User: The target is a DUF427 domain-containing protein from the Terrabacteria group: MKRLRVEPAARRVTVRFNGTVVADSTHALVLHETGLPPVYYLPPRDVRMEYLTPTDHQTRCPYKGLARYWTVRVGDHTAENAAWSYPEPDQPDAQPIAGYLAFYPDRLEVTVA

The starting design is an 82-residue minibinder: NNPYEAEQREILEELRALLERAQVAAAEGTLTPELTKRIYKALGKRFYRLDDWEEKGLLPEEIAAAMEEIYAAVAEFQGTYQ

Computed backbone of the complex, before any changes:
């Protein structure tokens, strides 16, 4: 079994912070990674970027490459580094999520319908 | 029998050495974004080769377990998404 598998979520994925919708997509991808829960990746055009501020935080994955991060802010509420993206994945199995954004489900409300 | 075992073990040792190099550079304050990129690309190529053998049923369980331990250590070295 491959370590990474990416496929269409085939569902509507909505991301809320403190009741406000910050992303909403019917074109999300789901990434399956061995030993981890699935992660939904949304195309950037379905993300309300006015709520996201880029940060200096970066991580690197040997398969997915460099991760860039954003803080999510709605009014006086913030979730630091709660969104991320891999703009240039290193491995072919990760290529489909290039530039898509993901959100921590314990920091934001991610619903799949 | 596995004609690739010697190569697989060598790759495993190379993974350990690459992780150690990153850890040492970080501790000494000499880890740059460029060096990190080179090390992580080298890690990824090696993980991919071991994953390919595992998918084909050609990776001994002992080596697969060691690979997963190193993968977890790499993830912990970078931290999570925080």
């Amino acid at each position: 079994m491959k370590r990474l598998r990416v496929e269409p979520a085939a569902r509507r994925v909505t991301v809320r912070f403190n009741g406000t919708v910050v992303a909403d997509s019917t074109h999300a991808l789901v990434l399956h990674e061995t030993g981890l829960p699935p992660v939904y990746y949304l195309p950037p055009r379905d993300v309300r970027m006015e709520y996201l501020t880029p940060t200096d935080h970066q991580t690197r994955c040997p398969y997915k490459g460099l991760a860039r991060y954003w803080t999510v802010r709605v009014g006086d509420h913030t979730a630091e580094n709660a969104a991320w993206s891999y703009p240039e994945p290193d491995q072919p199995d990760a290529q489909p999520i290039a530039g898509y954004l993901a959100f921590y489900p314990d920091r934001l409300e991610v619903t799949v319908a | 029998n596995n004609p690739y075992e010697a190569e697989q073990r060598e790759i495993l040792e190379e993974l350990r050495a690459l992780l150690e190099r990153a850890q040492v550079a970080a501790a000494e304050g000499t880890l740059t974004p460029e060096l990190t990129k080179r090390i992580y690309k080298a890690l990824g190529k090696r993980f991919y080769r071991l994953d390919d053998w595992e998918e084909k049923g050609l990776l001994p369980e002992e080596i697969a377990a060691a690979m997963e331990e190193i993968y977890a250590a790499v993830a912990e070295f970078q931290g999570t998404y925080q």

Where does it sit?

Expert: It lies mostly against target loops, notably R60, C61, P62 and Y63, using its second and third helices and its tail. Binder D51 and E68 form salt bridges with target R3. None of these binders has been made or assayed, so all structures and outcomes are computed.

User: The first candidate carries the binder mutation E55→L. What happens?

Expert: E55, in helix 2, rests against target K2. Leucine is predicted to impair binding, and the binder has no reliable placement. An acid may suit the neighboring lysine better.

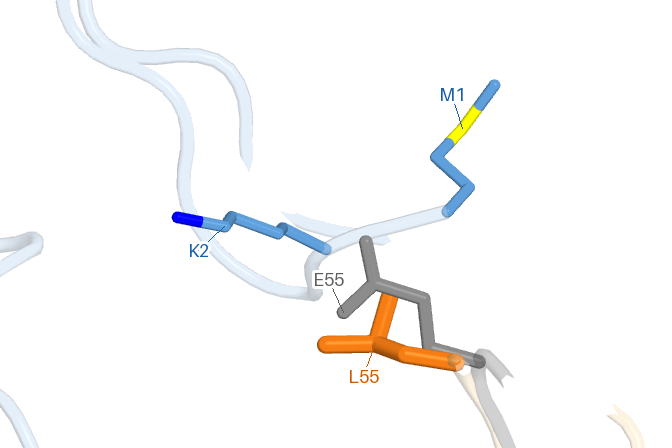
E55→L near target M1 and K2, overlaid on the earlier pose, with the old side chain gray, the new orange and target residues blue. Here and below, any dashes link polar atoms that lie close in one sampled model; only those that persist from model to model count as bonds in the text.

User: What about L43→E?

Expert: L43, also in helix 2, lies against target P62. Predicted binding suffers, and the pose becomes uncertain. A charge is probably a poor partner for the nonpolar proline ring.

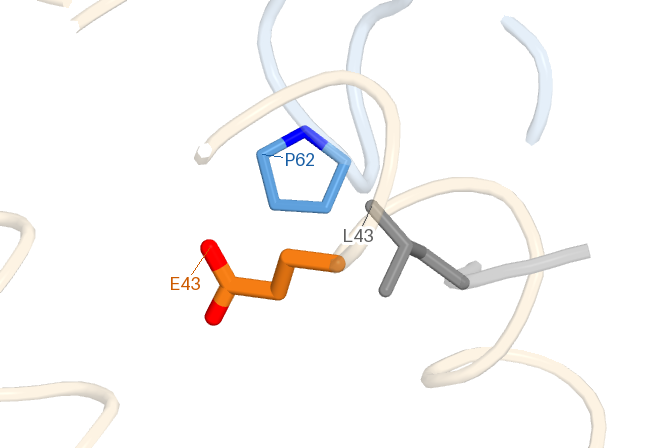
L43→E beside target P62.

User: And K41→F?

Expert: This helix 2 lysine only grazes target D90. The mutation is predicted to impair binding, with no dependable pose. Losing a positive charge near that acid may matter.

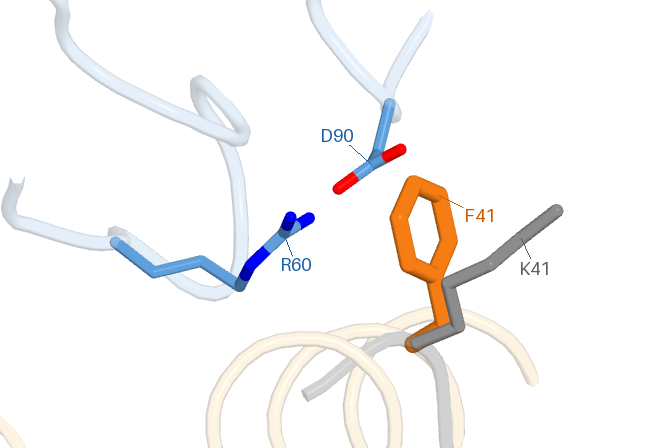
K41→F overlaid on the earlier pose, with target R60 and D90.

User: How does Q78→L fare?

Expert: Q78, in helix 3, touches target T59 and R60 and hydrogen-bonds to the R60 backbone. Leucine is expected to impair binding, and no clear arrangement emerges. Keeping the bulk without the hydrogen-bonding amide could be the cause.

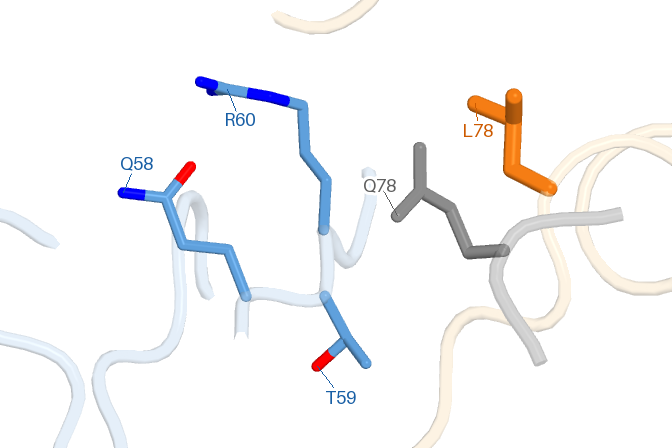
Q78→L with target Q58, T59 and R60.

User: What does D51→E do?

Expert: From helix 2, D51 pairs with target R3 and hydrogen-bonds to target Y63. The prediction is impaired binding and an unsettled pose. Since the charge is unchanged, the acid's reach seems to matter.

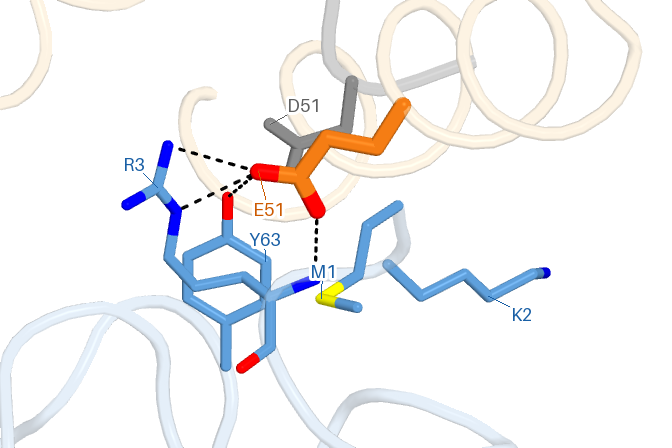
D51→E with target M1, K2, R3 and Y63.

User: And Y40→F?

Expert: Y40, in helix 2, covers target R60, C61 and P62. Removing its hydroxyl is predicted to improve binding, so this candidate replaces the start as the running best. Phenylalanine keeps those contacts, suggesting that the ring suffices. Elsewhere, binder F47 loses a backbone hydrogen bond to target Y63 and binder Y71 leaves target R3, so contacts alone don't explain the gain.

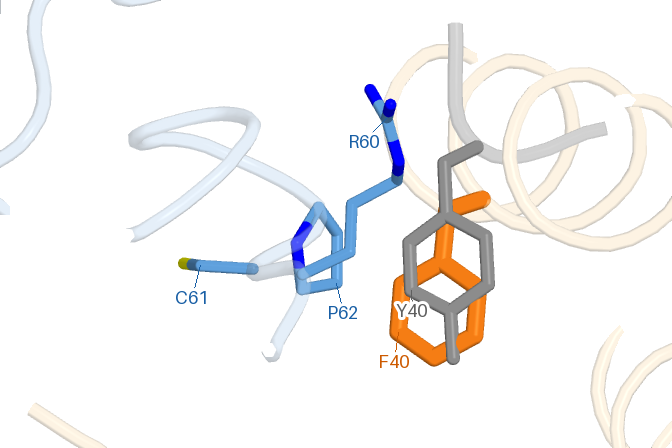
Y40→F against target R60, C61 and P62.

User: What if L43→V and E55→D are added together?

Expert: In the running best, L43 just brushes target P62, and E55 skims target M1 and K2. The pair is predicted to impair binding severely, leaving no trustworthy pose. Both side chains get shorter and may lose reach, but their effects can't be separated.

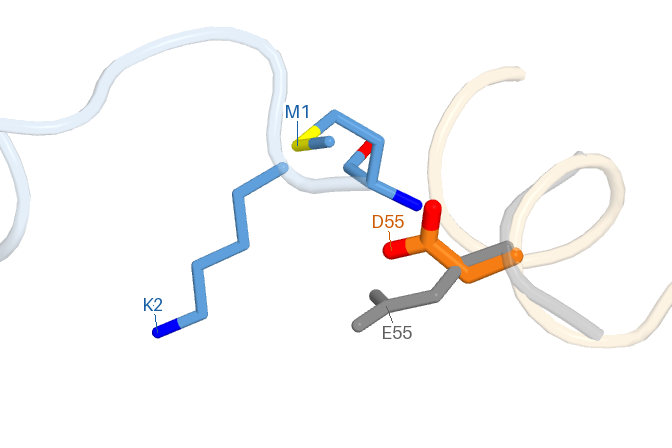
E55→D overlaid on the earlier pose, near target M1 and K2.

User: How about K37→Y?

Expert: K37, in helix 2, leans on target R60. Tyrosine is predicted to impair binding, although it still touches R60. The contacts offer no explanation; the lysine's charge or flexibility may be useful.

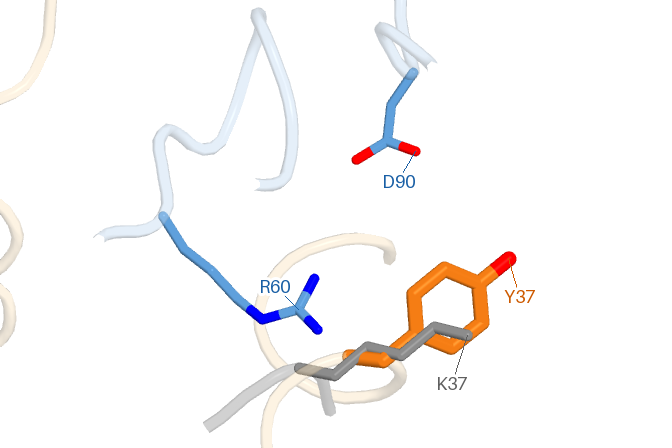
K37→Y with target R60 and D90.

User: What comes of Y48→T?

Expert: Y48, in helix 2, makes only glancing contact with target Y63 and Q91. Predicted binding improves, and T48 joins F40 in the running best. Threonine hydrogen-bonds to Q91, while binder E55 settles against target M1. A small polar group apparently fits here better than a large ring.

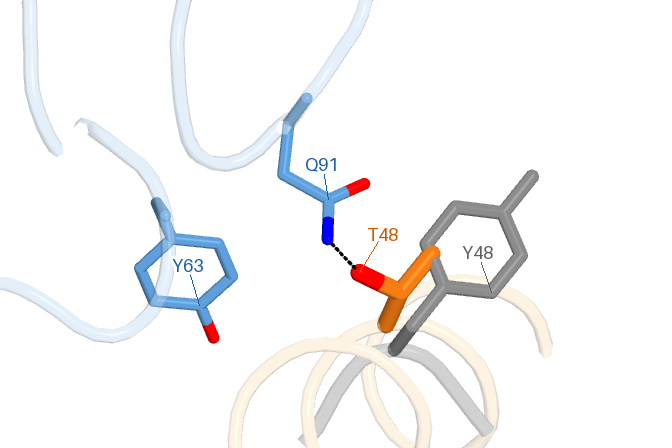
Y48→T with target Y63 and Q91.

User: And F40→R?

Expert: F40 now sits on target R60 and P62. Arginine is predicted to impair binding greatly, and the binder can't be placed with confidence. It likely gives up ring packing while bringing a positive charge toward R60.

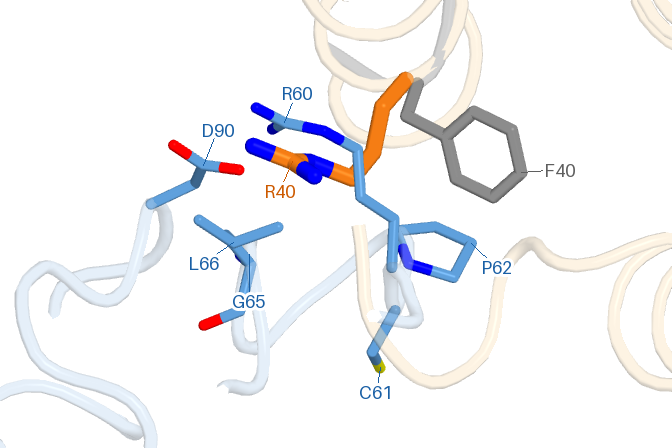
F40→R overlaid on the earlier pose, with target residues including R60, C61 and P62.

User: What about F40→D with D51→W?

Expert: F40 has those same partners, and D51 holds target R3 and Y63. This candidate is expected to impair binding sharply and has no credible pose. It removes both a packing ring and a salt-bridging acid, and either loss could be responsible.

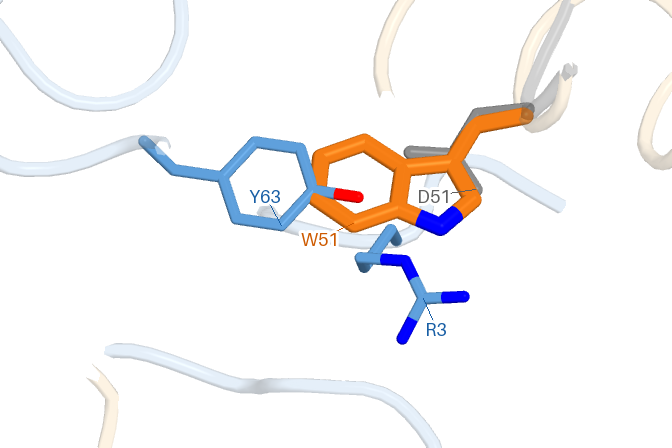
D51→W overlaid on the earlier pose, beside target R3 and Y63.

User: How does Y71→I turn out?

Expert: Y71, in helix 3, lies on target P62 and Y63 and hydrogen-bonds to target E33. Modelled binding is strongly impaired, with the pose unresolved. Isoleucine has no hydroxyl and probably can't cover the same surface as the ring.

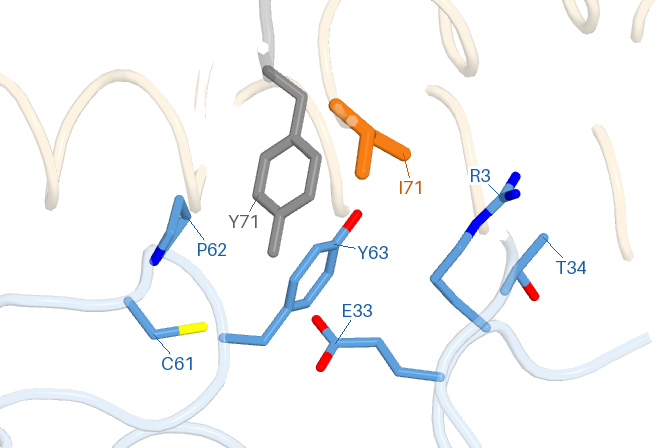
Y71→I with target residues including E33, P62 and Y63.

User: And K37→W?

Expert: K37 still rests on target R60. Tryptophan is predicted to impair binding heavily, and no firm placement results. Taken with the tyrosine candidate, this suggests that bulky aromatics are poor substitutes for this lysine.

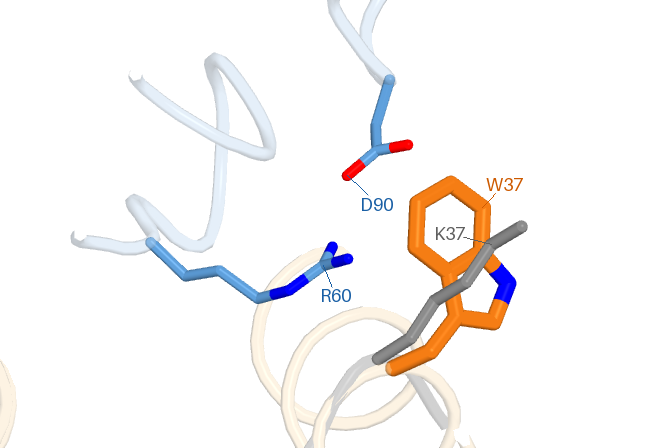
K37→W overlaid on the earlier pose, with target R60 and D90.

User: What does Q78→G do?

Expert: Q78 still contacts target T59 and R60, its side chain bonding to the R60 backbone. Glycine is predicted to improve binding and enters the running best. The hydrogen bond now runs from backbone to backbone. Binder F40 also regains target C61, while binder E55 slips from target M1. Having no side chain may let the main chains approach in a way that glutamine and leucine don't allow.

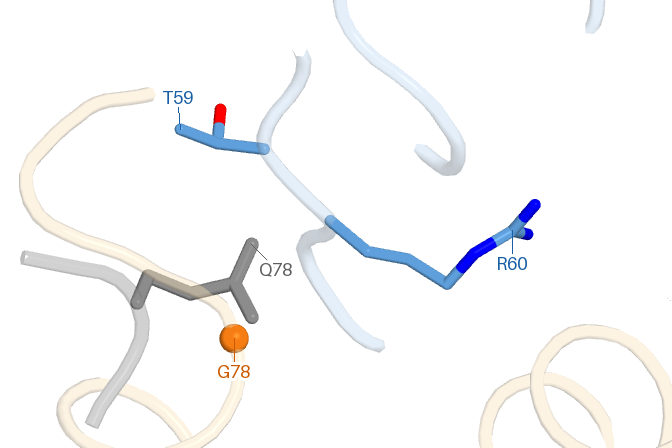
Q78→G beside target T59 and R60.

User: How about M67→K with Q82→P?

Expert: M67, in helix 3, scarcely reaches target R3, and the terminal Q82 only skims target W84 and Y104. Together the mutations are predicted to improve binding, and both are carried forward.

P82 nestles among target Y69, W84, Y86 and Y104, and its backbone hydrogen-bonds to target K64 and Y86. K67 sits near the like charge of target R3. Binder T36 now meets target R60, binder K37 trades R60 for a salt bridge with target E88, and binder K41 lies against target D90. Binder E55 loses target K2, and binder Y71 loses its bond to target E33. Proline against aromatic rings is a plausible source of the gain, but neither mutation appears alone.

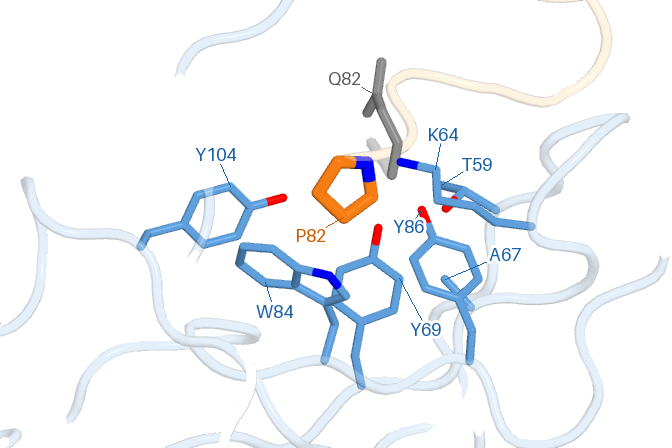
Q82→P with target residues including K64, Y69, W84, Y86 and Y104.

User: And T48→N with Y81→F?

Expert: T48 hydrogen-bonds to target Q91, while Y81, in the tail, lies along target R60, C61 and K64. The combination is predicted to impair binding. N48 keeps the Q91 bond and the backbone of binder G44 adds another, but F81 finds no lasting contact. The binder also loses its T36 contact, K37 salt bridge and P82 bond to target K64. The tyrosine hydroxyl may help seat the tail, though N48 could share the blame.

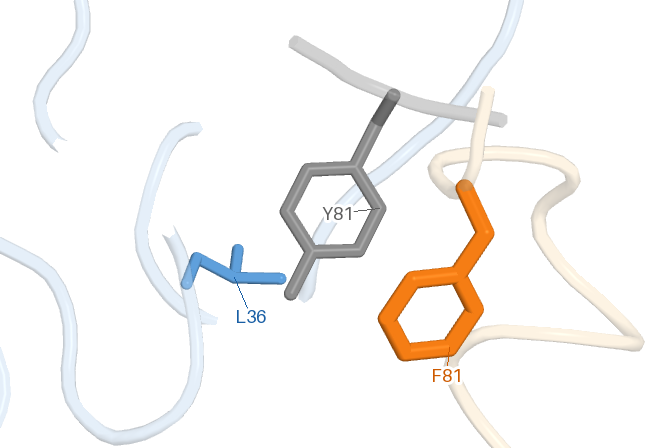
Y81→F with target L36, the earlier binder overlaid on the new pose.

User: What happens with T80→M?

Expert: T80, in the tail, lightly touches target T59, Y69 and Y104. Methionine is expected to impair binding. It reaches target R60, C61 and P62, and binder Y71 recovers its bond to target E33. However, binder K37, K41 and Y81 lose target E88, D90 and R60, respectively. The new packing seems to displace more useful contacts.

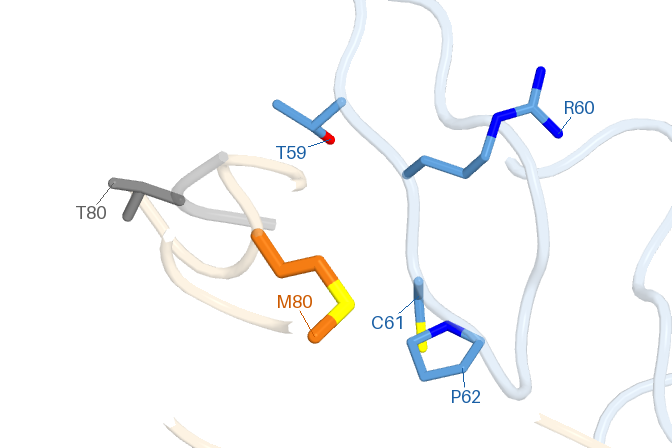
T80→M with target T59, R60, C61 and P62.

User: And K41→L?

Expert: K41 now lies against target D90. The prediction is that leucine impairs binding. It still touches D90, but binder K37 swaps target E88 for R60, binder T36 leaves R60, and binder Y81 shifts from R60 to target Y104. As with phenylalanine, a hydrophobic group seems unable to replace a positive charge beside this acidic loop.

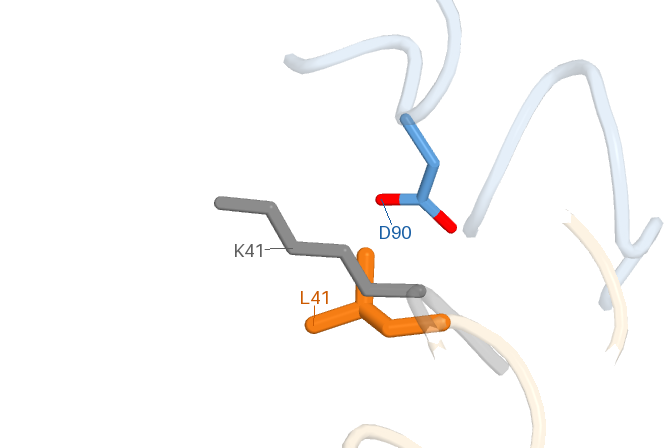
K41→L beside target D90.

User: How does G78→N fare?

Expert: G78 shares a main-chain hydrogen bond with target R60. Asparagine is predicted to impair binding by a wide margin. It still bonds to the R60 backbone, but binder K37 moves from target E88 to R60, and binder T36 and Y81 lose target R60 and K64, respectively. Restoring a side chain probably disturbs the close fit.

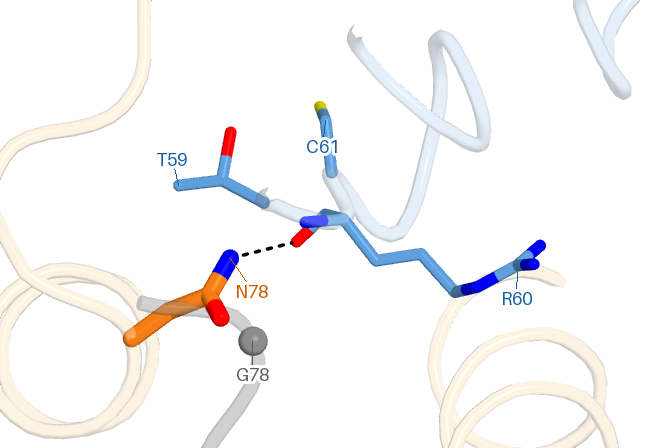
G78→N with target T59, R60 and C61.

User: Which design is best overall?

Expert: It combines Y40→F, Y48→T, M67→K, Q78→G and Q82→P. It is predicted to bind far better than the start, with a confidently modelled interface.

Its sequence is: NNPYEAEQREILEELRALLERAQVAAAEGTLTPELTKRIFKALGKRFTRLDDWEEKGLLPEEIAAAKEEIYAAVAEFGGTYP

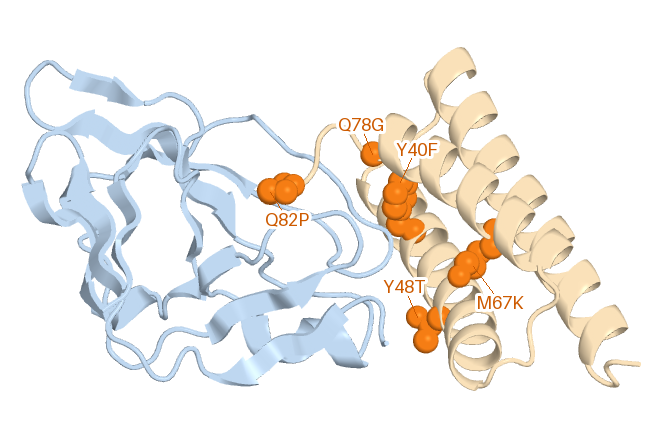
The final complex, with the target pale blue, the binder pale orange and side chains that differ from the start as orange spheres.

User: What does this target want from a binder?

Expert: The predictions favor aromatic and nonpolar cover for the target loop from R60 to Y63, supplied by binder F40, F47, Y71 and V74, with glycine at 78 bonding to the loop's backbone. Around that core, they favor binder acids D51 and E68 facing target R3, lysines at 37 and 41 facing target E88 and D90, and a small polar residue at 48 for target Q91. In the tail, the best design has Y81 along the loop and P82 among the target's aromatic rings, though the evidence for both comes from paired mutations.

On the binder, the predictions argue against charge at 40, an acid at 43, aromatics at 37, hydrophobic replacements at 41 or 55, a longer acid at 51, isoleucine at 71, a side chain at 78 and methionine at 80.